User: The target is a CdiI immunity protein domain-containing protein from Paludifilum halophilum: MCDQEKIKDEMFDFLASEFHQDIESPEEALQELIRESDYIVLDNTLKFIKKFLELKISQEEKSEFIKEHACIYFPAIGMTPLEWLKKIATDLEQSVKVKKAEEKGR

The starting binder is an antibody Fv: VH: EVQLVESGGGLVQPGGSLRLSCAASGFPVRKVDMHWVRQAPGKGLEWVGLIRPYKGKIIYDPKFQDRATISADNSKNTAYLQMNSLRAEDTAVYYCARMYNKLLAYWGQGTLVTVSS VL: DIQMTQSPSSLSASVGDRVTITCRASRDISNRLNWYQQKPGKAPKVLIYYAKFLEEGVPSRFSGSGSGTDYTLTISSLQPEDFATYYCLQDYSYPWTFGQGTKVEIK

A model of the two together, with the target as the first chain:
């Protein structure tokens, strides 16, 4: 059996650490994470986000998990919890590509 | 099902101390922010403070900071509010509440503390 | 500390009336304003968050508006079950602070 509880624990640690009650905004918190992290850290983050999205639990269960652990007013940003998390994954993927290119001497 | 149950209220003399408990079920206390809010009889709501057990962070309203202690015990799934040097104006119903979706969405029933000389 | 001044402190209105309650912050709170309803002997219940968004299960006759320092809760057509005390809460800055409350009585 896949380590569903380990994936959830990693996801909890990420959401509670990066999207806590005291952030200025979700977008600013994401940009700070990208600025402060090397591409290896961001790529590892992206990998467990993808594993969470692929879990064999309902979409409702995934949404409730995100709402429970991320301090975000989702209607205010115009996204559902799952839409937001998928956008986060897309932004991280792009940032990994950019940072990798910069590391290799571009 | 998410449930919060406060206990430990009662009658205490001025200058005394009390420890209130907030027993939680349906979620692990270590993974959420837990808040304490009080309400004097016939009066409004007053925020006391919070604990973020995951990060070890505790924040108080400054007017309580030198005589209140908020804590949590993960093995008992319980948050605590210790109040010392109690005064008549500390007479209130004390609520615990948990954060959900950036809101105080789940509350206990409250426990009454009466401070009388 | 951010002071929240709520008005009126009480009001009486008839079923079907439009009711407005205001909350003023001592400085800009950037829409970090929530509205709570409390019935006697019960814990508070959230109605409105981030100034204007309705919590799930709350009737659409409730609405919130405002920005900066001035915020309003509106009940478009007052119902008998809306007899309660209403509080605003700012969660912009610690310590979090509530308004002093508005008691709504049905005539």
């Amino acid at each position: 059996m896949c380590d569903q509880e380990k994936i959830k624990d990693e996801m909890f640690d990420f959401l509670a650490s990066e999207f806590h009650q005291d952030i200025e905004s979700p977008e600013e918190a994401l940009q700070e994470l990208i600025r402060e992290s090397d591409y290896i850290v961001l790529d590892n983050t992206l990998k467990f986000i993808k594993k969470f999205l692929e879990l064999k639990i309902s979409q409702e269960e995934k949404s409730e998990f995100i709402k429970e652990h991320a301090c975000i007013y989702f209607p205010a940003i115009g996204m559902t919890p799952l839409e937001w998390l998928k956008k986060i994954a897309t932004d991280l993927e792009q940032s990994v590509k950019v940072k990798k290119a910069e590391e290799k001497g571009r | 099902e998410v449930q919060l149950v406060e206990s430990g209220g009662g009658l205490v003399q001025p200058g005394g101390s009390l420890r209130l408990s907030c027993a939680a079920s349906g979620f692990p206390v270590r993974k959420v922010d837990m808040h304490w809010v009080r309400q004097a009889p016939g009066k409004g709501l007053e925020w006391v403070g919070l604990i973020r057990p995951y990060k070890g962070k505790i924040i108080y309203d400054p007017k309580f900071q030198d005589r209140a202690t908020i804590s949590a015990d993960n093995s008992k799934n319980t948050a605590y509010l210790q109040m010392n040097s109690l005064r008549a104006e500390d007479t209130a119903v004390y609520y615990c509440a948990r954060m959900y979706n950036k809101l105080l969405a789940y509350w206990g029933q409250g426990t009454l503390v009466t401070v009388s000389s | 500390d951010i002071q929240m001044t709520q008005s009126p402190s009480s009001l009486s209105a008839s079923v079907g009336d439009r009711v407005t309650i205001t909350c003023r912050a001592s400085r800009d709170i950037s829409n970090r304003l929530n509205w709570y309803q409390q019935k006697p002997g019960k814990a508070p219940k959230v109605l409105i968050y981030y100034a204007k968004f309705l919590e799930e299960g709350v009737p659409s006759r409730f609405s919130g508006s405002g920005s900066g320092t001035d915020y309003t809760l509106t009940i478009s057509s007052l119902q008998p079950e809306d007899f309660a005390t209403y509080y605003c809460l700012q969660d912009y800055s610690y310590p979090w602070t509530f308004g002093q409350g508005t008691k709504v009585e049905i005539k």

Where is the site?

Model: It spans two stretches of the target, each part helix and part loop. One includes Phe12, Ala16, Gln21 and Asp22, and the other runs from Glu64 through Glu68 and Tyr73 to Ala76. Target residues have no prefix, while H: and L: mark the binder's heavy and light chains, each numbered sequentially. All structures and binding outcomes here are computed, not measured. Each mutant is compared with the template, the best design so far.

User: Is binding impaired by H:Arg98Asn?

Model: Yes, it is predicted to be impaired. In CDR-H3, H:Arg98 forms a salt bridge with Glu68. Asparagine is shorter and uncharged, and the mutant has no reliable modelled pose, so the missing charge pair is a likely cause.

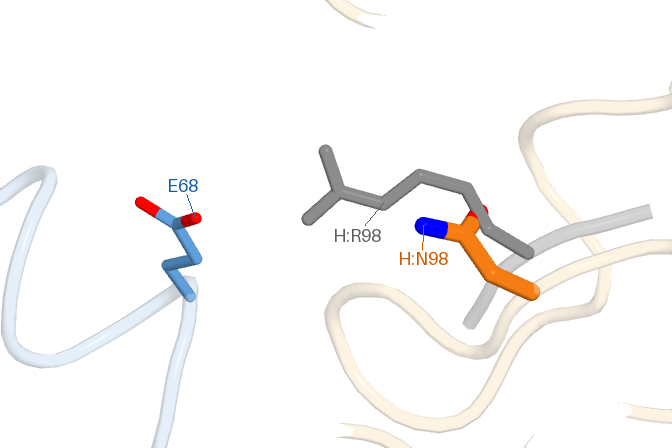
H:Arg98Asn beside Glu68, with the old side chain gray, the new one orange and the target blue. In every panel, a dashed line is a polar contact in that particular model; the discussion ignores those that don't recur across predictions.

User: What happens to affinity when H:Leu50Val is introduced?

Model: Predicted affinity falls. H:Leu50, in CDR-H2, makes no consistent contact with the target, and the valine mutant cannot be placed with confidence. The contacts do not explain this loss.

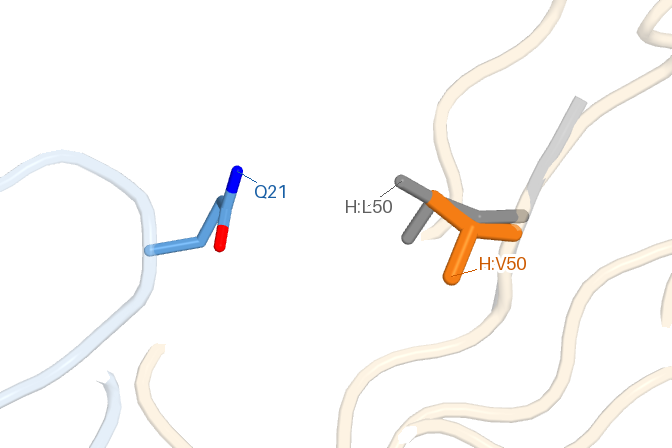
H:Leu50Val, shown with the target's Gln21.

User: Might the H:Val32Tyr mutant be expected to bind more poorly?

Model: No, it is expected to bind better, and it becomes the template. The CDR-H1 valine has no lasting contact, whereas tyrosine hydrogen-bonds to Glu68 and rests against His69. Its longer, hydroxyl-tipped side chain seems to reach a surface that valine cannot. Elsewhere, H:Tyr100 gains packing against Glu64, and H:Asn101 loses a backbone hydrogen bond with Lys67.

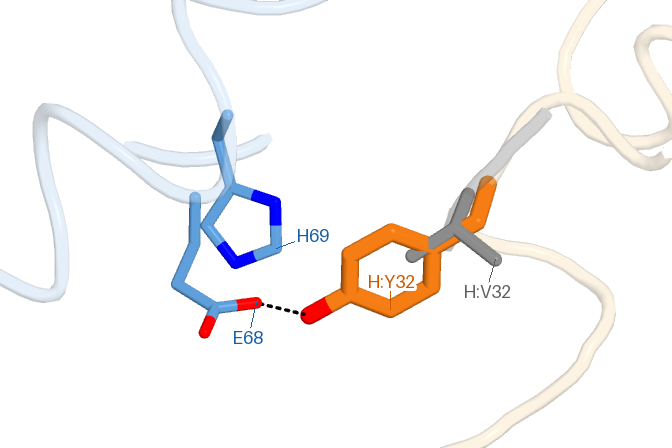
H:Val32Tyr, shown with the target's Glu68 and His69.

User: Does H:Asn101Gln cost us anything in binding?

Model: No, predicted binding holds, and the template stays as it is. This CDR-H3 asparagine only grazes Lys67, Ile72, Tyr73 and Phe74. Glutamine, one methylene longer, lies against Lys67, and H:Lys102 gains a backbone hydrogen bond to Tyr73, but these bring no clear advantage.

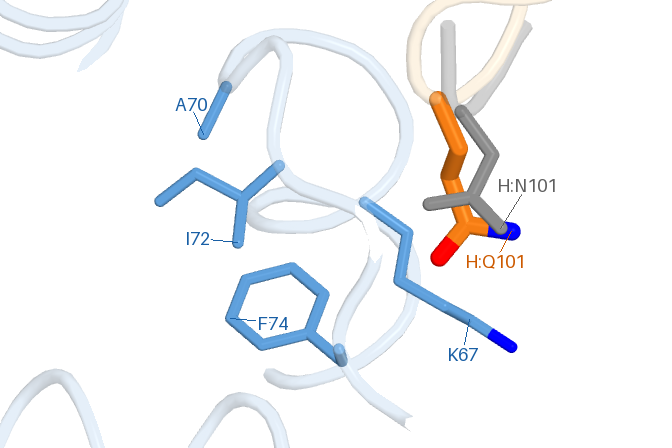
H:Asn101Gln, shown with the target's Lys67, Ala70, Ile72 and Phe74.

User: Is binding impaired by H:Tyr54Phe?

Model: No, it is preserved in the prediction, and the template keeps tyrosine. Both rings at this CDR-H2 position cover Phe12, Asp13 and Ala16. Phenylalanine gives up hydrogen bonds to Asp13 and Ser17 while still touching both, which suggests that the ring matters more than its hydroxyl.

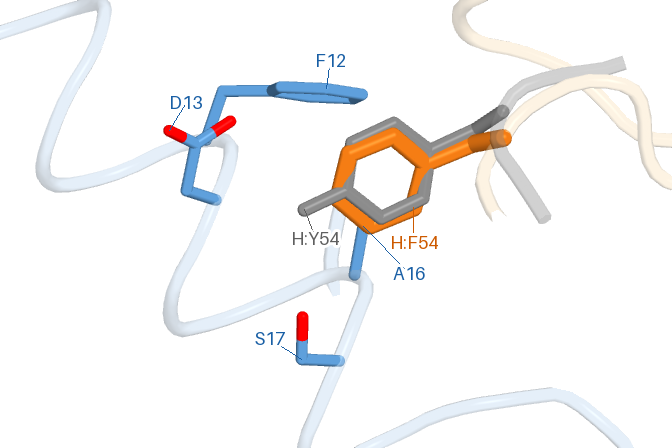
H:Tyr54Phe, shown with the target's Phe12, Asp13, Ala16 and Ser17.

User: What happens to affinity with L:Tyr49Trp?

Model: Computed affinity falls sharply. L:Tyr49 is a framework residue that sits against Tyr73, and with tryptophan no dependable pose emerges. The larger double ring may crowd Tyr73, though that is only an inference.

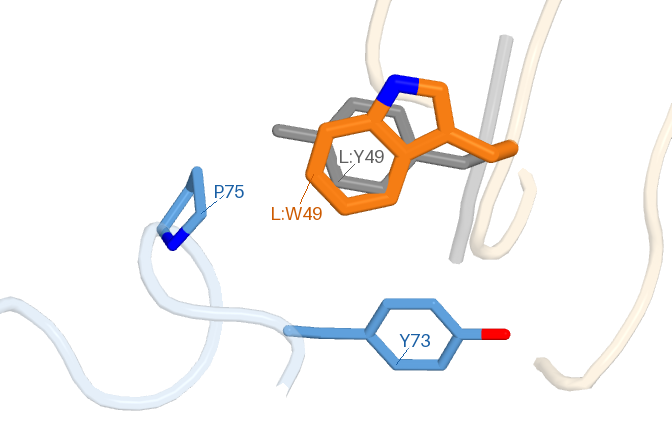
L:Tyr49Trp, shown with the target's Tyr73 and Pro75.

User: Might H:Lys102Gly be expected to bind more poorly?

Model: Yes, far poorer binding is expected. From CDR-H3, H:Lys102 lies along Cys71, Ile72 and Tyr73 and hydrogen-bonds to the Gln21 backbone, linking both stretches of the site. The mutant's placement is uncertain. Glycine removes the whole side chain and may also loosen the loop.

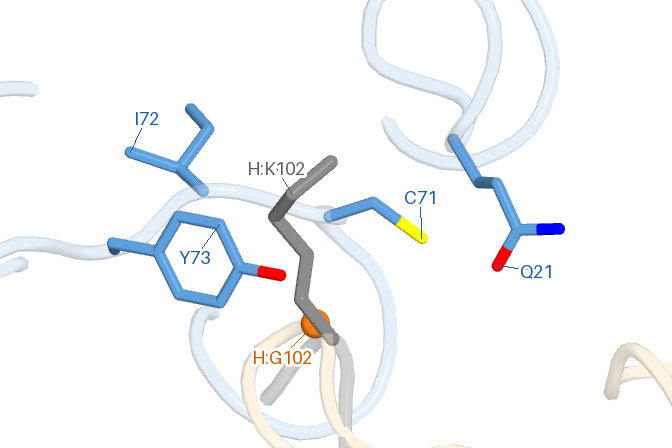
H:Lys102Gly, shown with the target's Gln21, Cys71, Ile72 and Tyr73.

User: Does L:Tyr49Phe cost us anything?

Model: Yes, predicted binding weakens. Phenylalanine keeps the ring of the tyrosine that meets Tyr73, yet the mutant has no convincing pose. The hydroxyl may help a ring sit here, but the contacts do not show how.

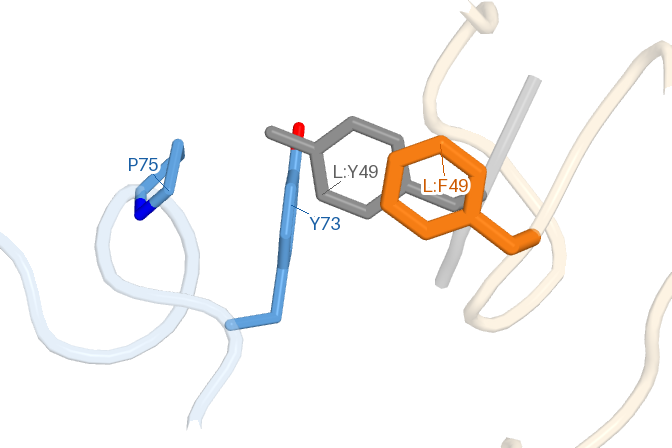
L:Tyr49Phe, shown with the target's Tyr73 and Pro75.

User: Is binding impaired by L:Tyr49Val?

Model: Not at all; it is predicted to be enhanced, and this mutant becomes the template. Valine still touches Tyr73, which now also meets H:Asn101 and L:Phe53 while losing its hydrogen bond with L:Asp91. A compact, branched side chain may let Tyr73 settle differently among its neighbours than any of the rings allow. Size alone is not the rule, since phenylalanine is also smaller than tyrosine and fares worse.

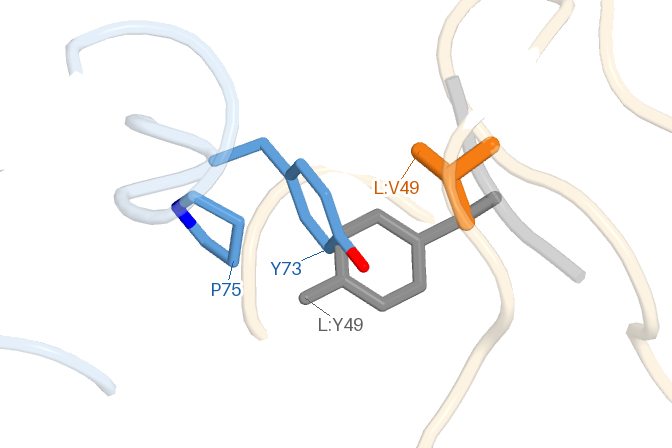
L:Tyr49Val, shown with the target's Tyr73 and Pro75.

User: What happens to affinity when H:Arg98Leu is introduced?

Model: Modelled affinity falls. The salt bridge with Glu68 disappears, and leucine finds no stable contact in its place. H:Tyr100 also loses its packing against Glu64 and a hydrogen bond to Lys67, although H:Asn101 now touches Lys67. Since both a polar and a hydrophobic replacement fare worse, arginine's charge and reach probably matter.

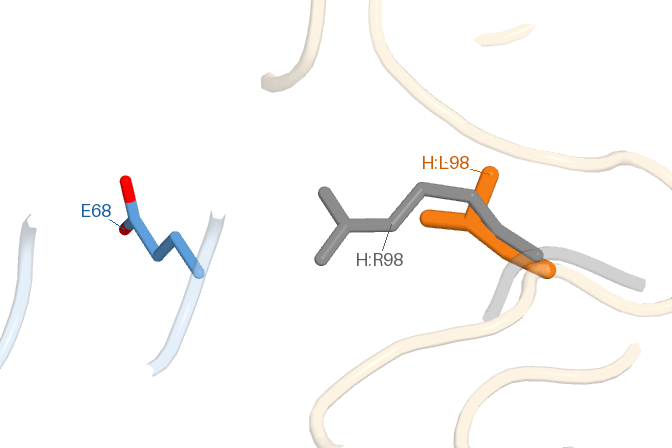
H:Arg98Leu, shown with the target's Glu68.

User: Might H:Tyr54Lys be expected to bind more poorly?

Model: Yes, poorer binding is expected. Lysine still touches Phe12 and Ala16, but trades tyrosine's hydrogen bonds to Asp13 and Ser17 for packing and a salt bridge with Asp13. Given that phenylalanine is tolerated, this helical patch seems to prefer a broad aromatic face to a flexible, charged chain.

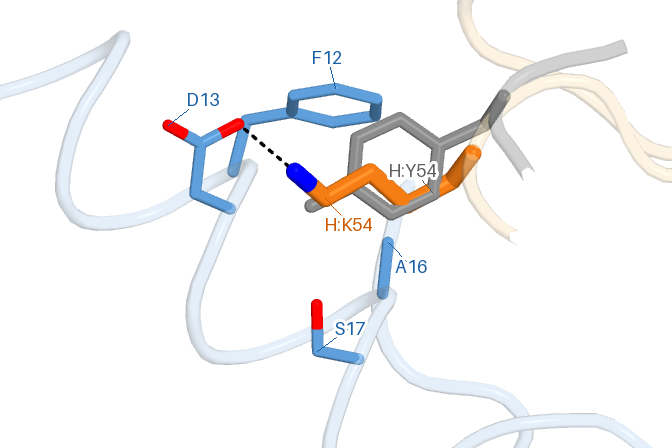
H:Tyr54Lys, shown with the target's Phe12, Asp13, Ala16 and Ser17.

User: Does H:Asn101Gln cost us anything on the present template?

Model: No, it gains predicted binding and is carried forward. Asparagine here leans on Tyr73, whereas glutamine rests against Lys67. H:Leu103 picks up contact with Tyr73, and H:Tyr100 loses its hydrogen bond to Lys67. The only sequence difference from the earlier, neutral case is L:Tyr49Val, so the benefit appears to depend on that replacement.

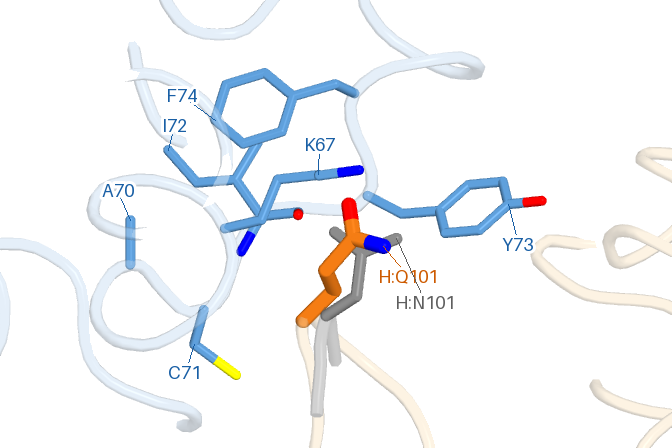
H:Asn101Gln, shown with the target's Lys67 and Ala70 through Phe74.

User: Is binding impaired by H:Lys102Gln?

Model: No, computed binding is preserved, and the template keeps lysine. Glutamine still lies along Cys71, Ile72 and Tyr73, and it hydrogen-bonds to the backbone of Tyr73 instead of Gln21. A hydrogen bond from L:Glu55 to Tyr73 is lost. Set beside the glycine result, this suggests that the position needs a long polar side chain, but not necessarily a charge.

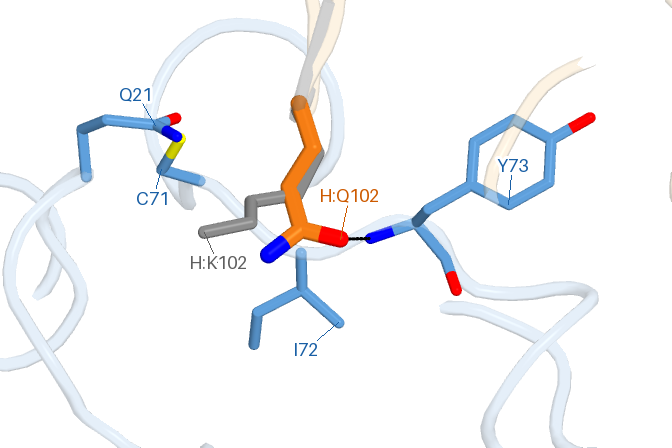
H:Lys102Gln, shown with the target's Gln21, Cys71, Ile72 and Tyr73.

User: What happens to affinity with H:Leu103Arg?

Model: Predicted affinity holds steady, leaving the template unchanged. The CDR-H3 leucine sits against Tyr73, while arginine only brushes it, and L:Glu55 again loses its hydrogen bond to Tyr73. Neither contact appears essential.

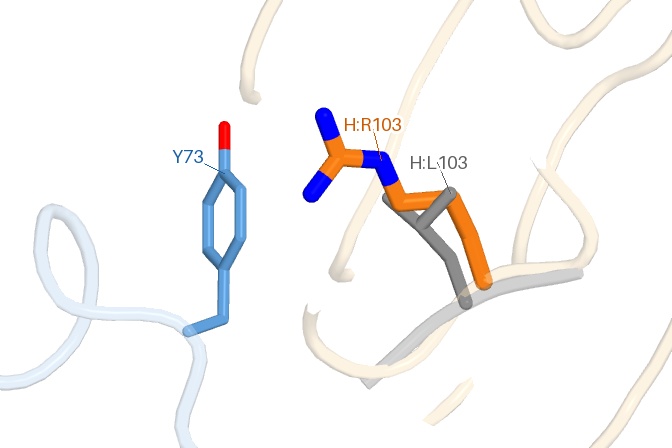
H:Leu103Arg, shown with the target's Tyr73.

User: Might H:Met99Val be expected to bind more poorly?

Model: No, similar binding is expected, and methionine stays. In CDR-H3, H:Met99 rests against Gln21, whereas the shorter valine just skims Gln21 and Cys71. That packing seems to contribute little.

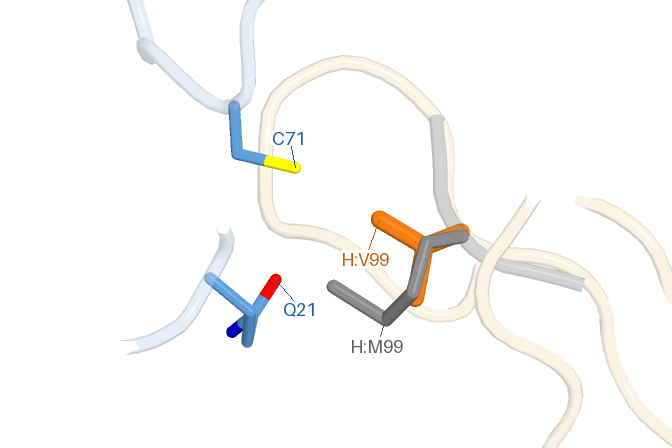
H:Met99Val, shown with the target's Gln21 and Cys71.

User: Does H:Lys55Leu cost us anything?

Model: No, it gains binding in the prediction and becomes the template. The CDR-H2 lysine scarcely reaches Ser17, while leucine nestles against both Ser17 and His20. A less flexible, nonpolar side chain probably fits this surface more snugly, outweighing the loss of a hydrogen bond between H:Tyr54 and Asp13.

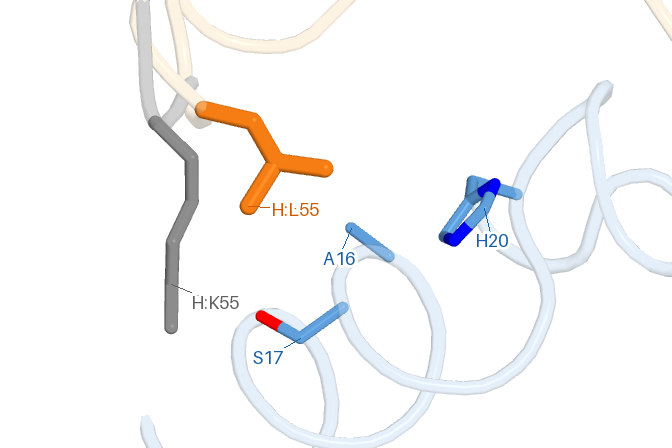
H:Lys55Leu, shown with the target's Ala16, Ser17 and His20.

User: Which design is best overall?

Model: It is H:Val32Tyr/H:Lys55Leu/H:Asn101Gln/L:Tyr49Val, which is predicted to bind far better than the starting design and has a confidently modelled interface.

Its sequence is: VH: EVQLVESGGGLVQPGGSLRLSCAASGFPVRKYDMHWVRQAPGKGLEWVGLIRPYLGKIIYDPKFQDRATISADNSKNTAYLQMNSLRAEDTAVYYCARMYQKLLAYWGQGTLVTVSS VL: DIQMTQSPSSLSASVGDRVTITCRASRDISNRLNWYQQKPGKAPKVLIVYAKFLEEGVPSRFSGSGSGTDYTLTISSLQPEDFATYYCLQDYSYPWTFGQGTKVEIK

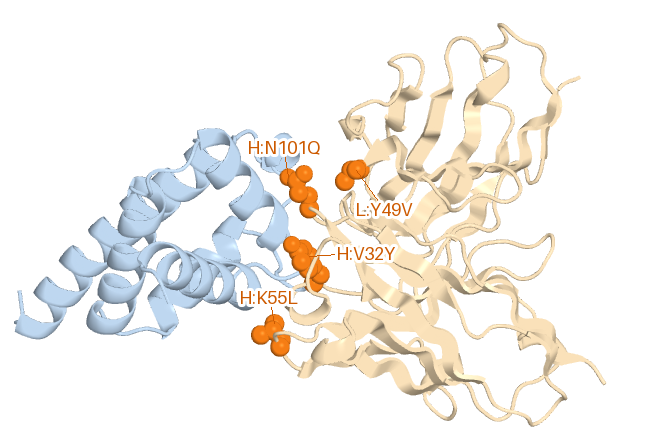
The whole final complex, with the target pale blue, the binder pale orange and the side chains that differ from the start as orange spheres.

User: What does this target want from a binder?

Model: Around Glu68, the predictions favor a salt bridge from H:Arg98 and a hydrogen bond from H:Tyr32, with H:Tyr100 alongside. They favor a long polar side chain, lysine or glutamine, at H:102 against Cys71 and Ile72. Beside Tyr73 they prefer a compact valine at L:49 and, with that in place, glutamine at H:101 against Lys67.

On the other stretch, they favor an aromatic ring at H:54 over Phe12 and Ala16, and leucine at H:55 against Ser17 and His20. H:Arg52, H:Lys57 and L:Tyr94 engage Asp22, though no mutant tests them. H:99 and H:103 each tolerate the one replacement tried.

The predictions argue against neutral replacements for H:Arg98, glycine at H:102, lysine at H:54, and tryptophan or phenylalanine at L:49. They also disfavor trimming H:Leu50 to valine, so a residue without a lasting target contact is not necessarily free to change.